# Shaping a nanobody against a Pseudomonas fimbrial protein

The target was a Pseudomonas fimbrial protein, possibly a single domain of it: MYIELDGIDGSKPTVPAQGRFSLTSASDADGVEIQLLRGDTSNPMPLQAEVRMKPVEIGITRLDFYARYYQSSPIVKPGSAEGALSFTVSYK

The starting nanobody was: QVQLVESGGGLVQAGGSLRLSCAASGFTVSDATSYWYRQAPGKEREWVAAITRSGGRTRYADSVKGRFTISRDNAKNTVYLQMNSLKPEDTAVYYCNVLRYYDDYYSNSYWGQGTQVTVSA

Predicted starting complex, target first:
Amino acid sequence: MYIELDGIDGSKPTVPAQGRFSLTSASDADGVEIQLLRGDTSNPMPLQAEVRMKPVEIGITRLDFYARYYQSSPIVKPGSAEGALSFTVSYK
Amino acid sequence: QVQLVESGGGLVQAGGSLRLSCAASGFTVSDATSYWYRQAPGKEREWVAAITRSGGRTRYADSVKGRFTISRDNAKNTVYLQMNSLKPEDTAVYYCNVLRYYDDYYSNSYWGQGTQVTVSA
Repeated sequence: MYIELDGIDGSKPTVPAQGRFSLTSASDADGVEIQLLRGDTSNPMPLQAEVRMKPVEIGITRLDFYARYYQSSPIVKPGSAEGALSFTVSYK
Repeated sequence: QVQLVESGGGLVQAGGSLRLSCAASGFTVSDATSYWYRQAPGKEREWVAAITRSGGRTRYADSVKGRFTISRDNAKNTVYLQMNSLKPEDTAVYYCNVLRYYDDYYSNSYWGQGTQVTVSA
């Protein structure tokens, strides 16, 4: 099973190989990005790449992810800070 | 062992075209997701384009959509960036970056040395 992620609603890849993307257009905060991590390894989850995700159970497949804020500027403007990703699942 | 060598940069007038090449050795580009980034003087490196491992999906930054095309020639083990309708704002060092998979749970990221593109007004 493969997962491919990309930004939507104004969230844009910044360092896609490291799972980093900008906030949505609706966000009020500035100077921060979001980094997506694999829940199973805590390693960066790449964007715009076909990442193989193994099933962990028979009958139900659970895929865990974490997200953390990443400071992208020395000056941070506080406010709402939202990220949005689309995903595509493919089976091979 | 793994090497990426960018080429094809140069000086070009606004409205012109260039094709950048990223020649890979030590691995097969069809086994990797490939990215192009650029870095203008005094600015952070920014993502420009991506092509998936399968070659089935290409993605572009909004600033280059419709002008740039990422492609791959598996026989030459090379990734390309065709840049059309160039603007002075496209002036930067362009880097290719690959994300290699050699295990279902692991990946490595590799960078080239970069190639300068200068677009005169």

The site consisted mostly of target loops, notably Lys12 to Gln18 and Asn43 to Arg52, with strands contributing Tyr2, Glu4, Asp6 and Arg38. Numbering ran sequentially along each chain, without an antibody scheme.

Each variant was built from the best design so far, the incumbent, and compared with it. All structures, and all verdicts on binding, came from computation rather than measurement.

## 1. Ala50 to Pro, Arg57 to Lys

In the binder's CDR2, Ala50 rested on target Gln48, and Arg57 formed a salt bridge with target Glu4. The pair was predicted to impair binding. No reliable complex emerged; proline may have strained the backbone, or lysine reached Glu4 less well.

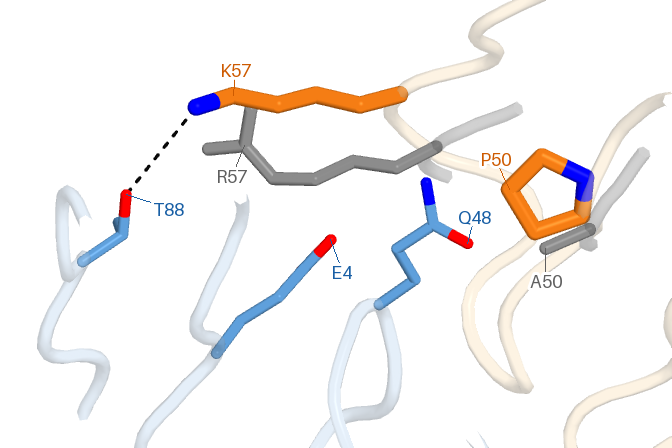
Arg57 to Lys and Ala50 to Pro are shown (old side chains gray, new orange) with target Glu4 and Gln48 (blue). In every panel, a dashed line is a polar contact in that particular model; the description keeps to bonds found in a majority of the models.

## 2. Asp104 to Gln, Tyr105 to Asp

Both CDR3 residues touched target Lys54, and Asp104 paired with target Arg52. The score was essentially unchanged, so the incumbent stayed. Gln104 grazed target Arg38 and Asp105 met target Asn43, suggesting that this stretch tolerated different partners.

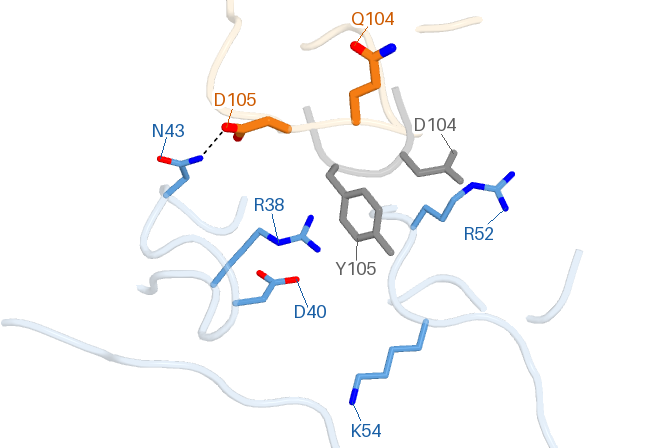
Asp104 to Gln and Tyr105 to Asp appear with target Arg38, Asn43, Arg52 and Lys54.

## 3. Asn97 to Gly, Tyr101 to Trp

In CDR3, Asn97 brushed target Ala17, while Tyr101 skimmed target Pro46, Ala49, Glu50 and Val51. This variant was far inferior by the score and could not be placed reliably. Glycine may have loosened the loop's base, or tryptophan crowded the interface.

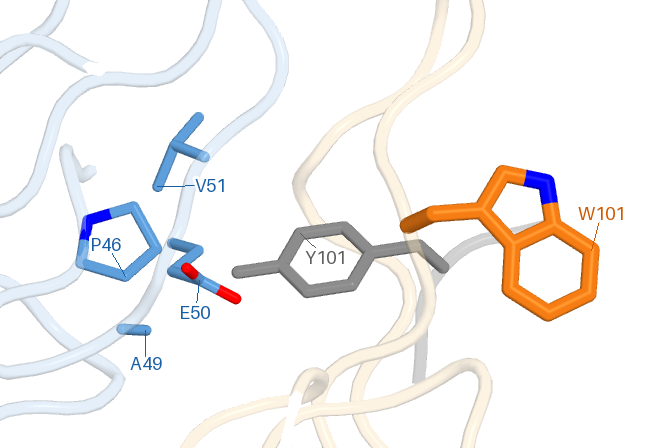
Tyr101 to Trp is drawn beside target Pro46, Ala49, Glu50 and Val51.

## 4. Tyr101 to Phe, Asn108 to Pro

Tyr101 had only those light contacts, and Asn108, also in CDR3, had no lasting ones. Predicted binding held about level, and neither mutation was kept. Phe101 leaned on target Tyr2, with no evident net benefit.

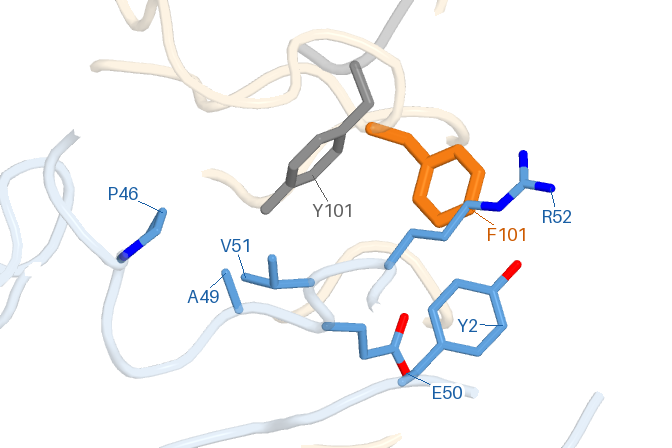
Tyr101 to Phe appears with target Tyr2, Ala49 and Val51.

## 5. Ser107 to Tyr, Ser109 to Asp

Late in CDR3, Ser107 lacked a steady partner and Ser109 only grazed target Ala17. The mutations were expected to help, and both entered the incumbent.

Tyr107 lay against target Pro46 and hydrogen-bonded to the Pro44 backbone, while Asp109 contacted target Ala17 and hydrogen-bonded to Gln18. Binder Tyr101 gained a bond to the target's Glu50 backbone. Binder Arg53 lost its Glu50 salt bridge but escaped the like charge of target Lys92. The longer side chains probably reached surface that serine could not, though their shares were unresolved.

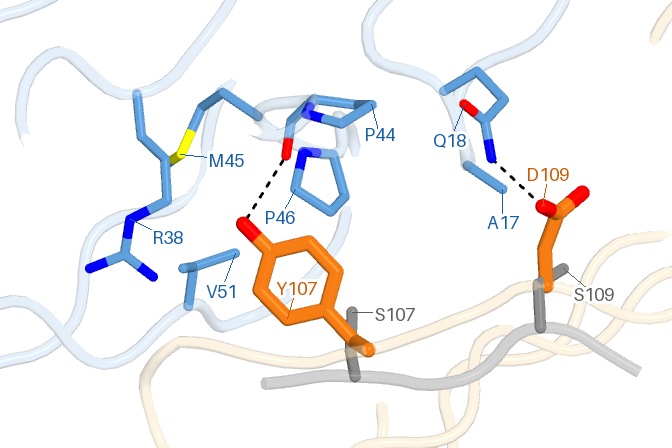
Ser107 to Tyr and Ser109 to Asp are shown with target Ala17, Gln18, Pro44 and Pro46.

## 6. Ala50 to Tyr, Arg59 to Asn

Both CDR2 residues touched target Gln48, and Arg59 bridged to target Glu4 and Asp6. Binding was predicted to be severely impaired, with no trustworthy structure. Tyrosine may not have fitted alanine's space, and neutral asparagine could not supply the salt bridges.

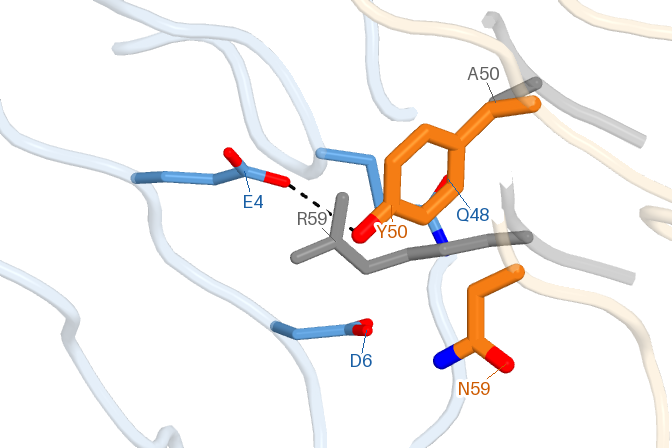
Arg59 to Asn and Ala50 to Tyr appear with target Glu4, Asp6 and Gln48.

## 7. Asn97 to Val, Tyr107 to Gln

Asn97 lightly touched target Ala17, and Tyr107 engaged target Pro44 and Pro46. Replacing them was expected to hurt badly. The binding geometry was uncertain, but losing an aromatic ring against proline was one plausible cause, and disturbing position 97 another.

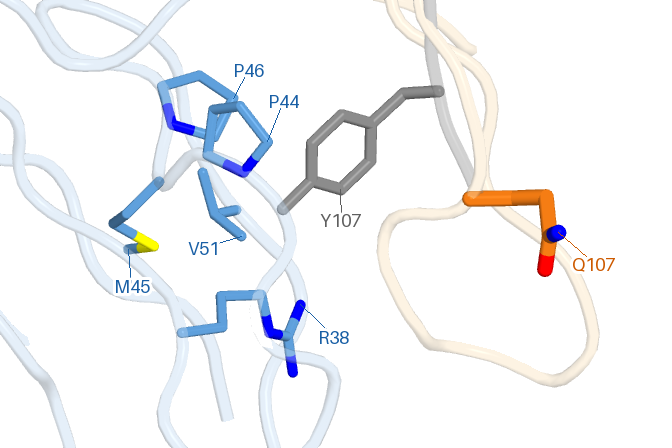
Tyr107 to Gln is drawn near target Pro44, Met45 and Pro46.

## 8. Thr33 to Gly, Tyr35 to Arg

In CDR1, Thr33 sat against target Ala49; Tyr35 covered target Pro16 and Ala17 and hydrogen-bonded to the Leu47 backbone. By the score, the variant was greatly inferior, and it yielded no dependable model. Glycine presumably gave up packing, while arginine brought charge to a nonpolar patch.

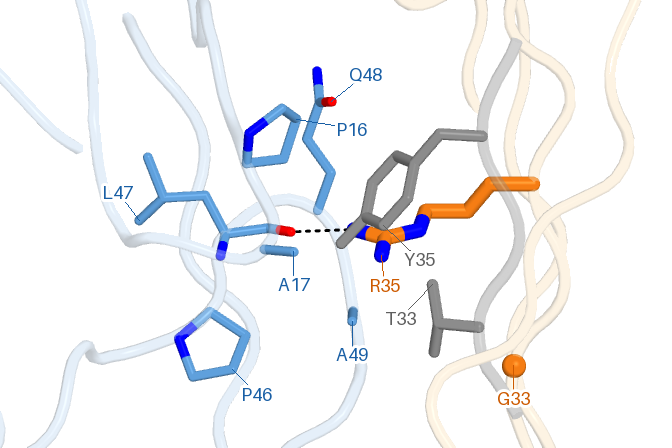
Tyr35 to Arg and Thr33 to Gly appear with target Pro16, Ala17, Leu47 and Ala49.

## 9. Arg57 to Phe, Asn97 to Asp

Arg57 paired with target Glu4, and Asn97 skimmed target Ala17. These mutations were predicted to impair binding sharply. Phe57 merely brushed target Glu4 and Glu50, Asp97 still skimmed Ala17, and binder Trp47 lost a hydrogen bond to target Gln48. The missing salt bridge or the new charge at 97 could have been responsible.

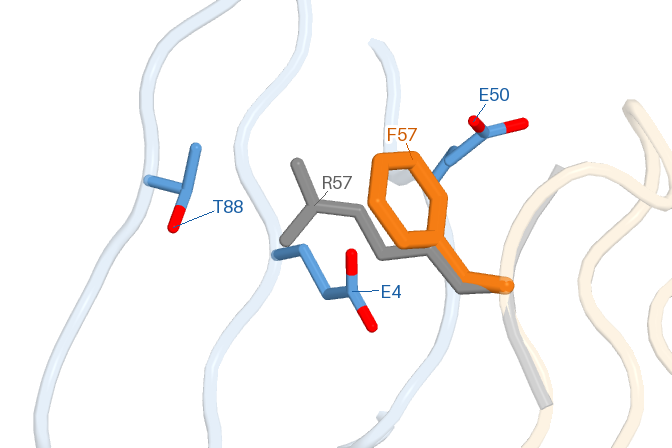
Arg57 to Phe is shown beside target Glu4 and Glu50.

## 10. Ser54 to Leu, Gly55 to Glu

In CDR2, Ser54 hydrogen-bonded to target Glu50 through both backbone and side chain; Gly55 had no stable contact. Superior by the score, this variant became the incumbent.

Leu54 kept the backbone bond and packed against target Tyr2 and Glu50. Glu55 formed a salt bridge with target Lys92. Binder Thr52 and the backbones of Arg53 and Glu55 also gained hydrogen bonds to Glu50. Together, the mutations apparently settled the loop around that acidic residue.

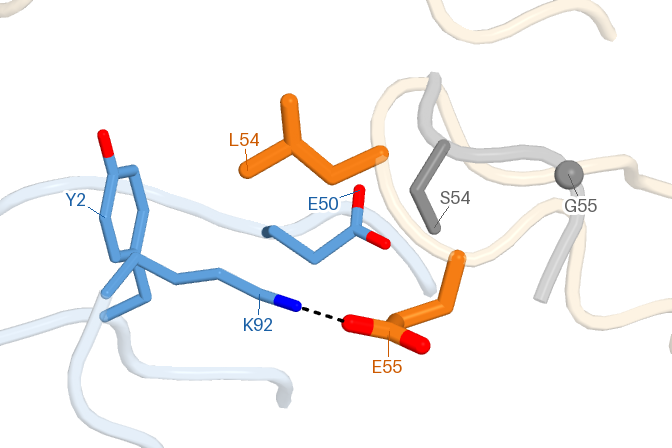
Ser54 to Leu and Gly55 to Glu appear with target Tyr2, Glu50 and Lys92.

## 11. Leu54 to Lys, Leu99 to Asn

Leu54 rested on target Tyr2 and Glu50, and CDR3's Leu99 on target Pro46. The polar replacements were expected to hurt greatly. No credible arrangement was found, though lost hydrophobic packing or repulsion from target Lys92 may have contributed.

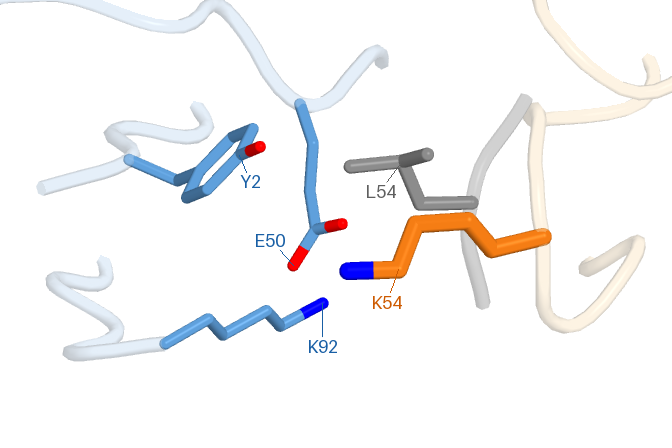
Leu54 to Lys is drawn with target Tyr2, Glu50 and Lys92.

## 12. Ala50 to Pro, Leu54 to Phe

Ala50 touched target Gln48, while Leu54 contacted target Tyr2 and Glu50. The result was far inferior by the score. Pro50 still met Gln48, but Phe54 only grazed target Glu50 and Lys92. Binder Trp47 and Thr52 lost hydrogen bonds, and binder Glu55 neared the like-charged Glu50. CDR2 probably shifted, at a cost that new bonds from binder Arg57 and Tyr105 did not repay.

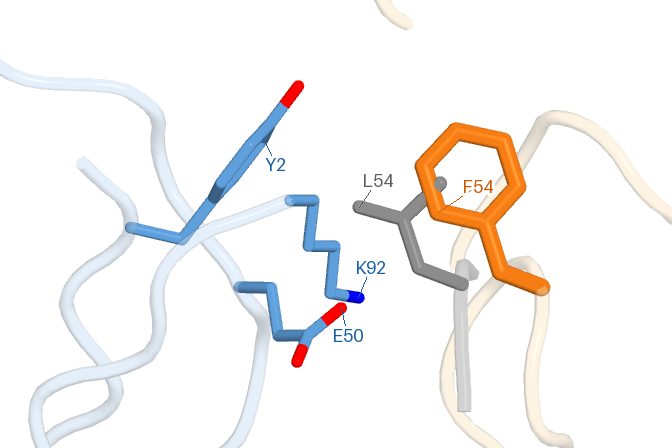
Leu54 to Phe appears beside target Tyr2, Glu50 and Lys92.

## 13. Arg59 to Lys, Leu99 to Phe

Arg59 bridged to target Glu4 and Asp6, and Leu99 lay on target Pro46. A large impairment of binding was predicted, without a reliable structure. Since charge was preserved, either arginine's forked head or leucine's smaller size may have mattered.

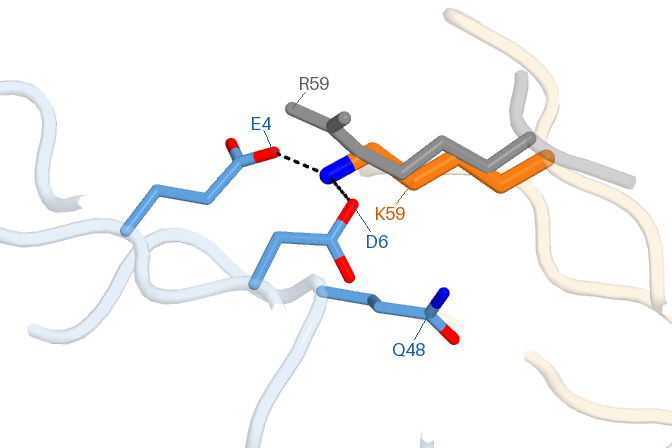
Arg59 to Lys is shown with target Glu4, Asp6 and Gln48.

## 14. Asp31 to Leu, Tyr101 to Phe

CDR1's Asp31 had no steady contact, and Tyr101 hydrogen-bonded to the target's Glu50 backbone. The pair was predicted to improve binding and was carried forward.

Phe101 packed against target Ala49 and Val51, binder Arg53 took up a bond to the Glu50 backbone, and binder Leu99 reached target Ala17. Losing the hydroxyl may have let the ring settle onto nonpolar surface. However, Phe101 brought no net gain in variant 4's different setting, and Leu31, though still without a partner, could have acted indirectly.

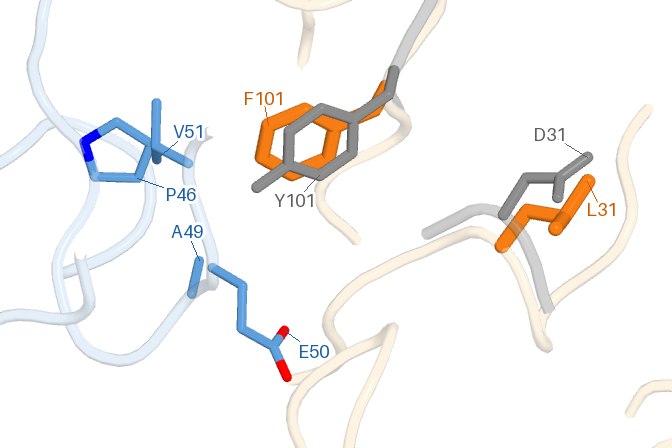
Tyr101 to Phe and Asp31 to Leu appear with target Ala49, Glu50 and Val51.

## 15. Arg59 to Leu, Tyr105 to Trp

Arg59 paired with target Glu4 and Asp6; Tyr105 touched target Arg38 and Thr41, its backbone bonding to Asn43. This combination was expected to hurt. Leu59 retained only packing against target Gln48, and Trp105 lost the Arg38 contact. The forfeited salt bridges were a likely cause.

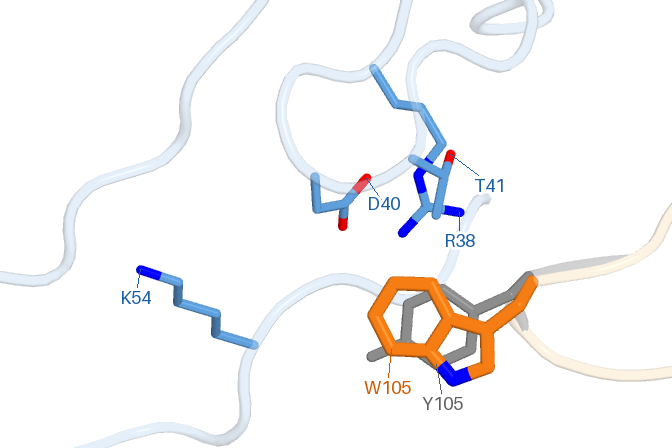
Tyr105 to Trp is drawn near target Arg38 and Thr41.

## 16. Arg53 to Leu, Gly56 to Lys

In CDR2, Arg53 bonded to target Glu50 through backbone and side chain, while Gly56 brushed it. The variant was inferior by the score. Leu53 kept only the backbone bond, and Lys56 formed no salt bridge. Losing arginine's hydrogen bond or glycine's flexibility could explain the decline.

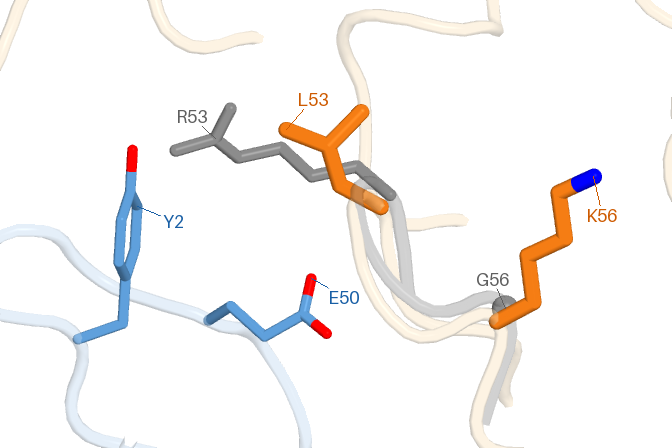
Arg53 to Leu and Gly56 to Lys appear with target Tyr2 and Glu50.

## 17. Arg59 to Leu, Tyr107 to Phe

Arg59 held target Glu4 and Asp6, and Tyr107 bonded to the target's Pro44 backbone. The mutations were predicted to impair binding. Packing on target Gln48 and Pro46 survived but those polar links vanished, suggesting that packing alone could not replace them.

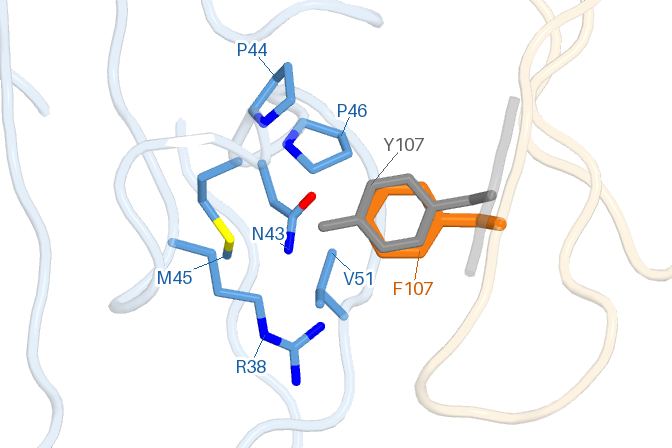
Tyr107 to Phe is shown beside target Pro44 and Pro46.

## What this target wanted

Variant 14 was the overall best, far superior to the start by the score. It combined the mutations of variants 5, 10 and 14: QVQLVESGGGLVQAGGSLRLSCAASGFTVSLATSYWYRQAPGKEREWVAAITRLEGRTRYADSVKGRFTISRDNAKNTVYLQMNSLKPEDTAVYYCNVLRFYDDYYYNDYWGQGTQVTVSA

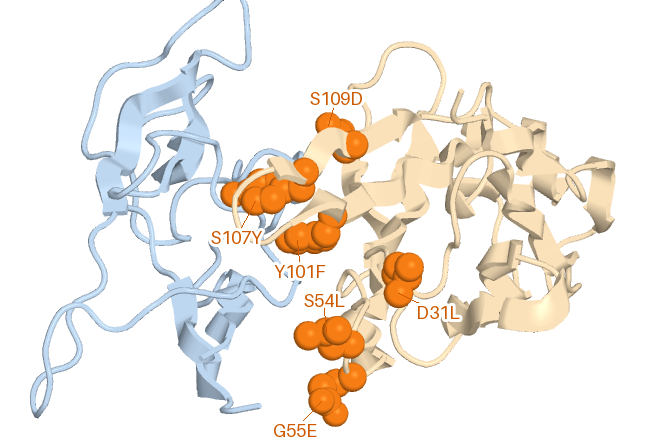
The final complex shows the target in pale blue and the binder in pale orange, with mutated side chains as orange spheres.

The predictions favored aromatic and nonpolar side chains over the target's prolines: binder Tyr35 and framework Tyr37 and Trp47 around Pro16, and binder Leu99 and Tyr107 on Pro46. Nearby, Phe101 covered target Ala49 and Val51, and Asp109 offered a hydrogen-bond acceptor to target Gln18.

In CDR2, they favored arginines at 57 and 59 facing the target's Glu4 and Asp6 patch, and hydrogen bonds from binder residues 52 to 55 around target Glu50. Leucine at 54 met target Tyr2, and an acid at 55 met target Lys92.

They disfavored replacing those arginines, enlarging binder Ala50, altering Asn97, or putting polar side chains in place of Tyr35, Leu54, Leu99 or Tyr107. Because mutations always came in pairs, each warning remained an inference, strongest where several variants agreed, as at binder positions 50, 59 and 97.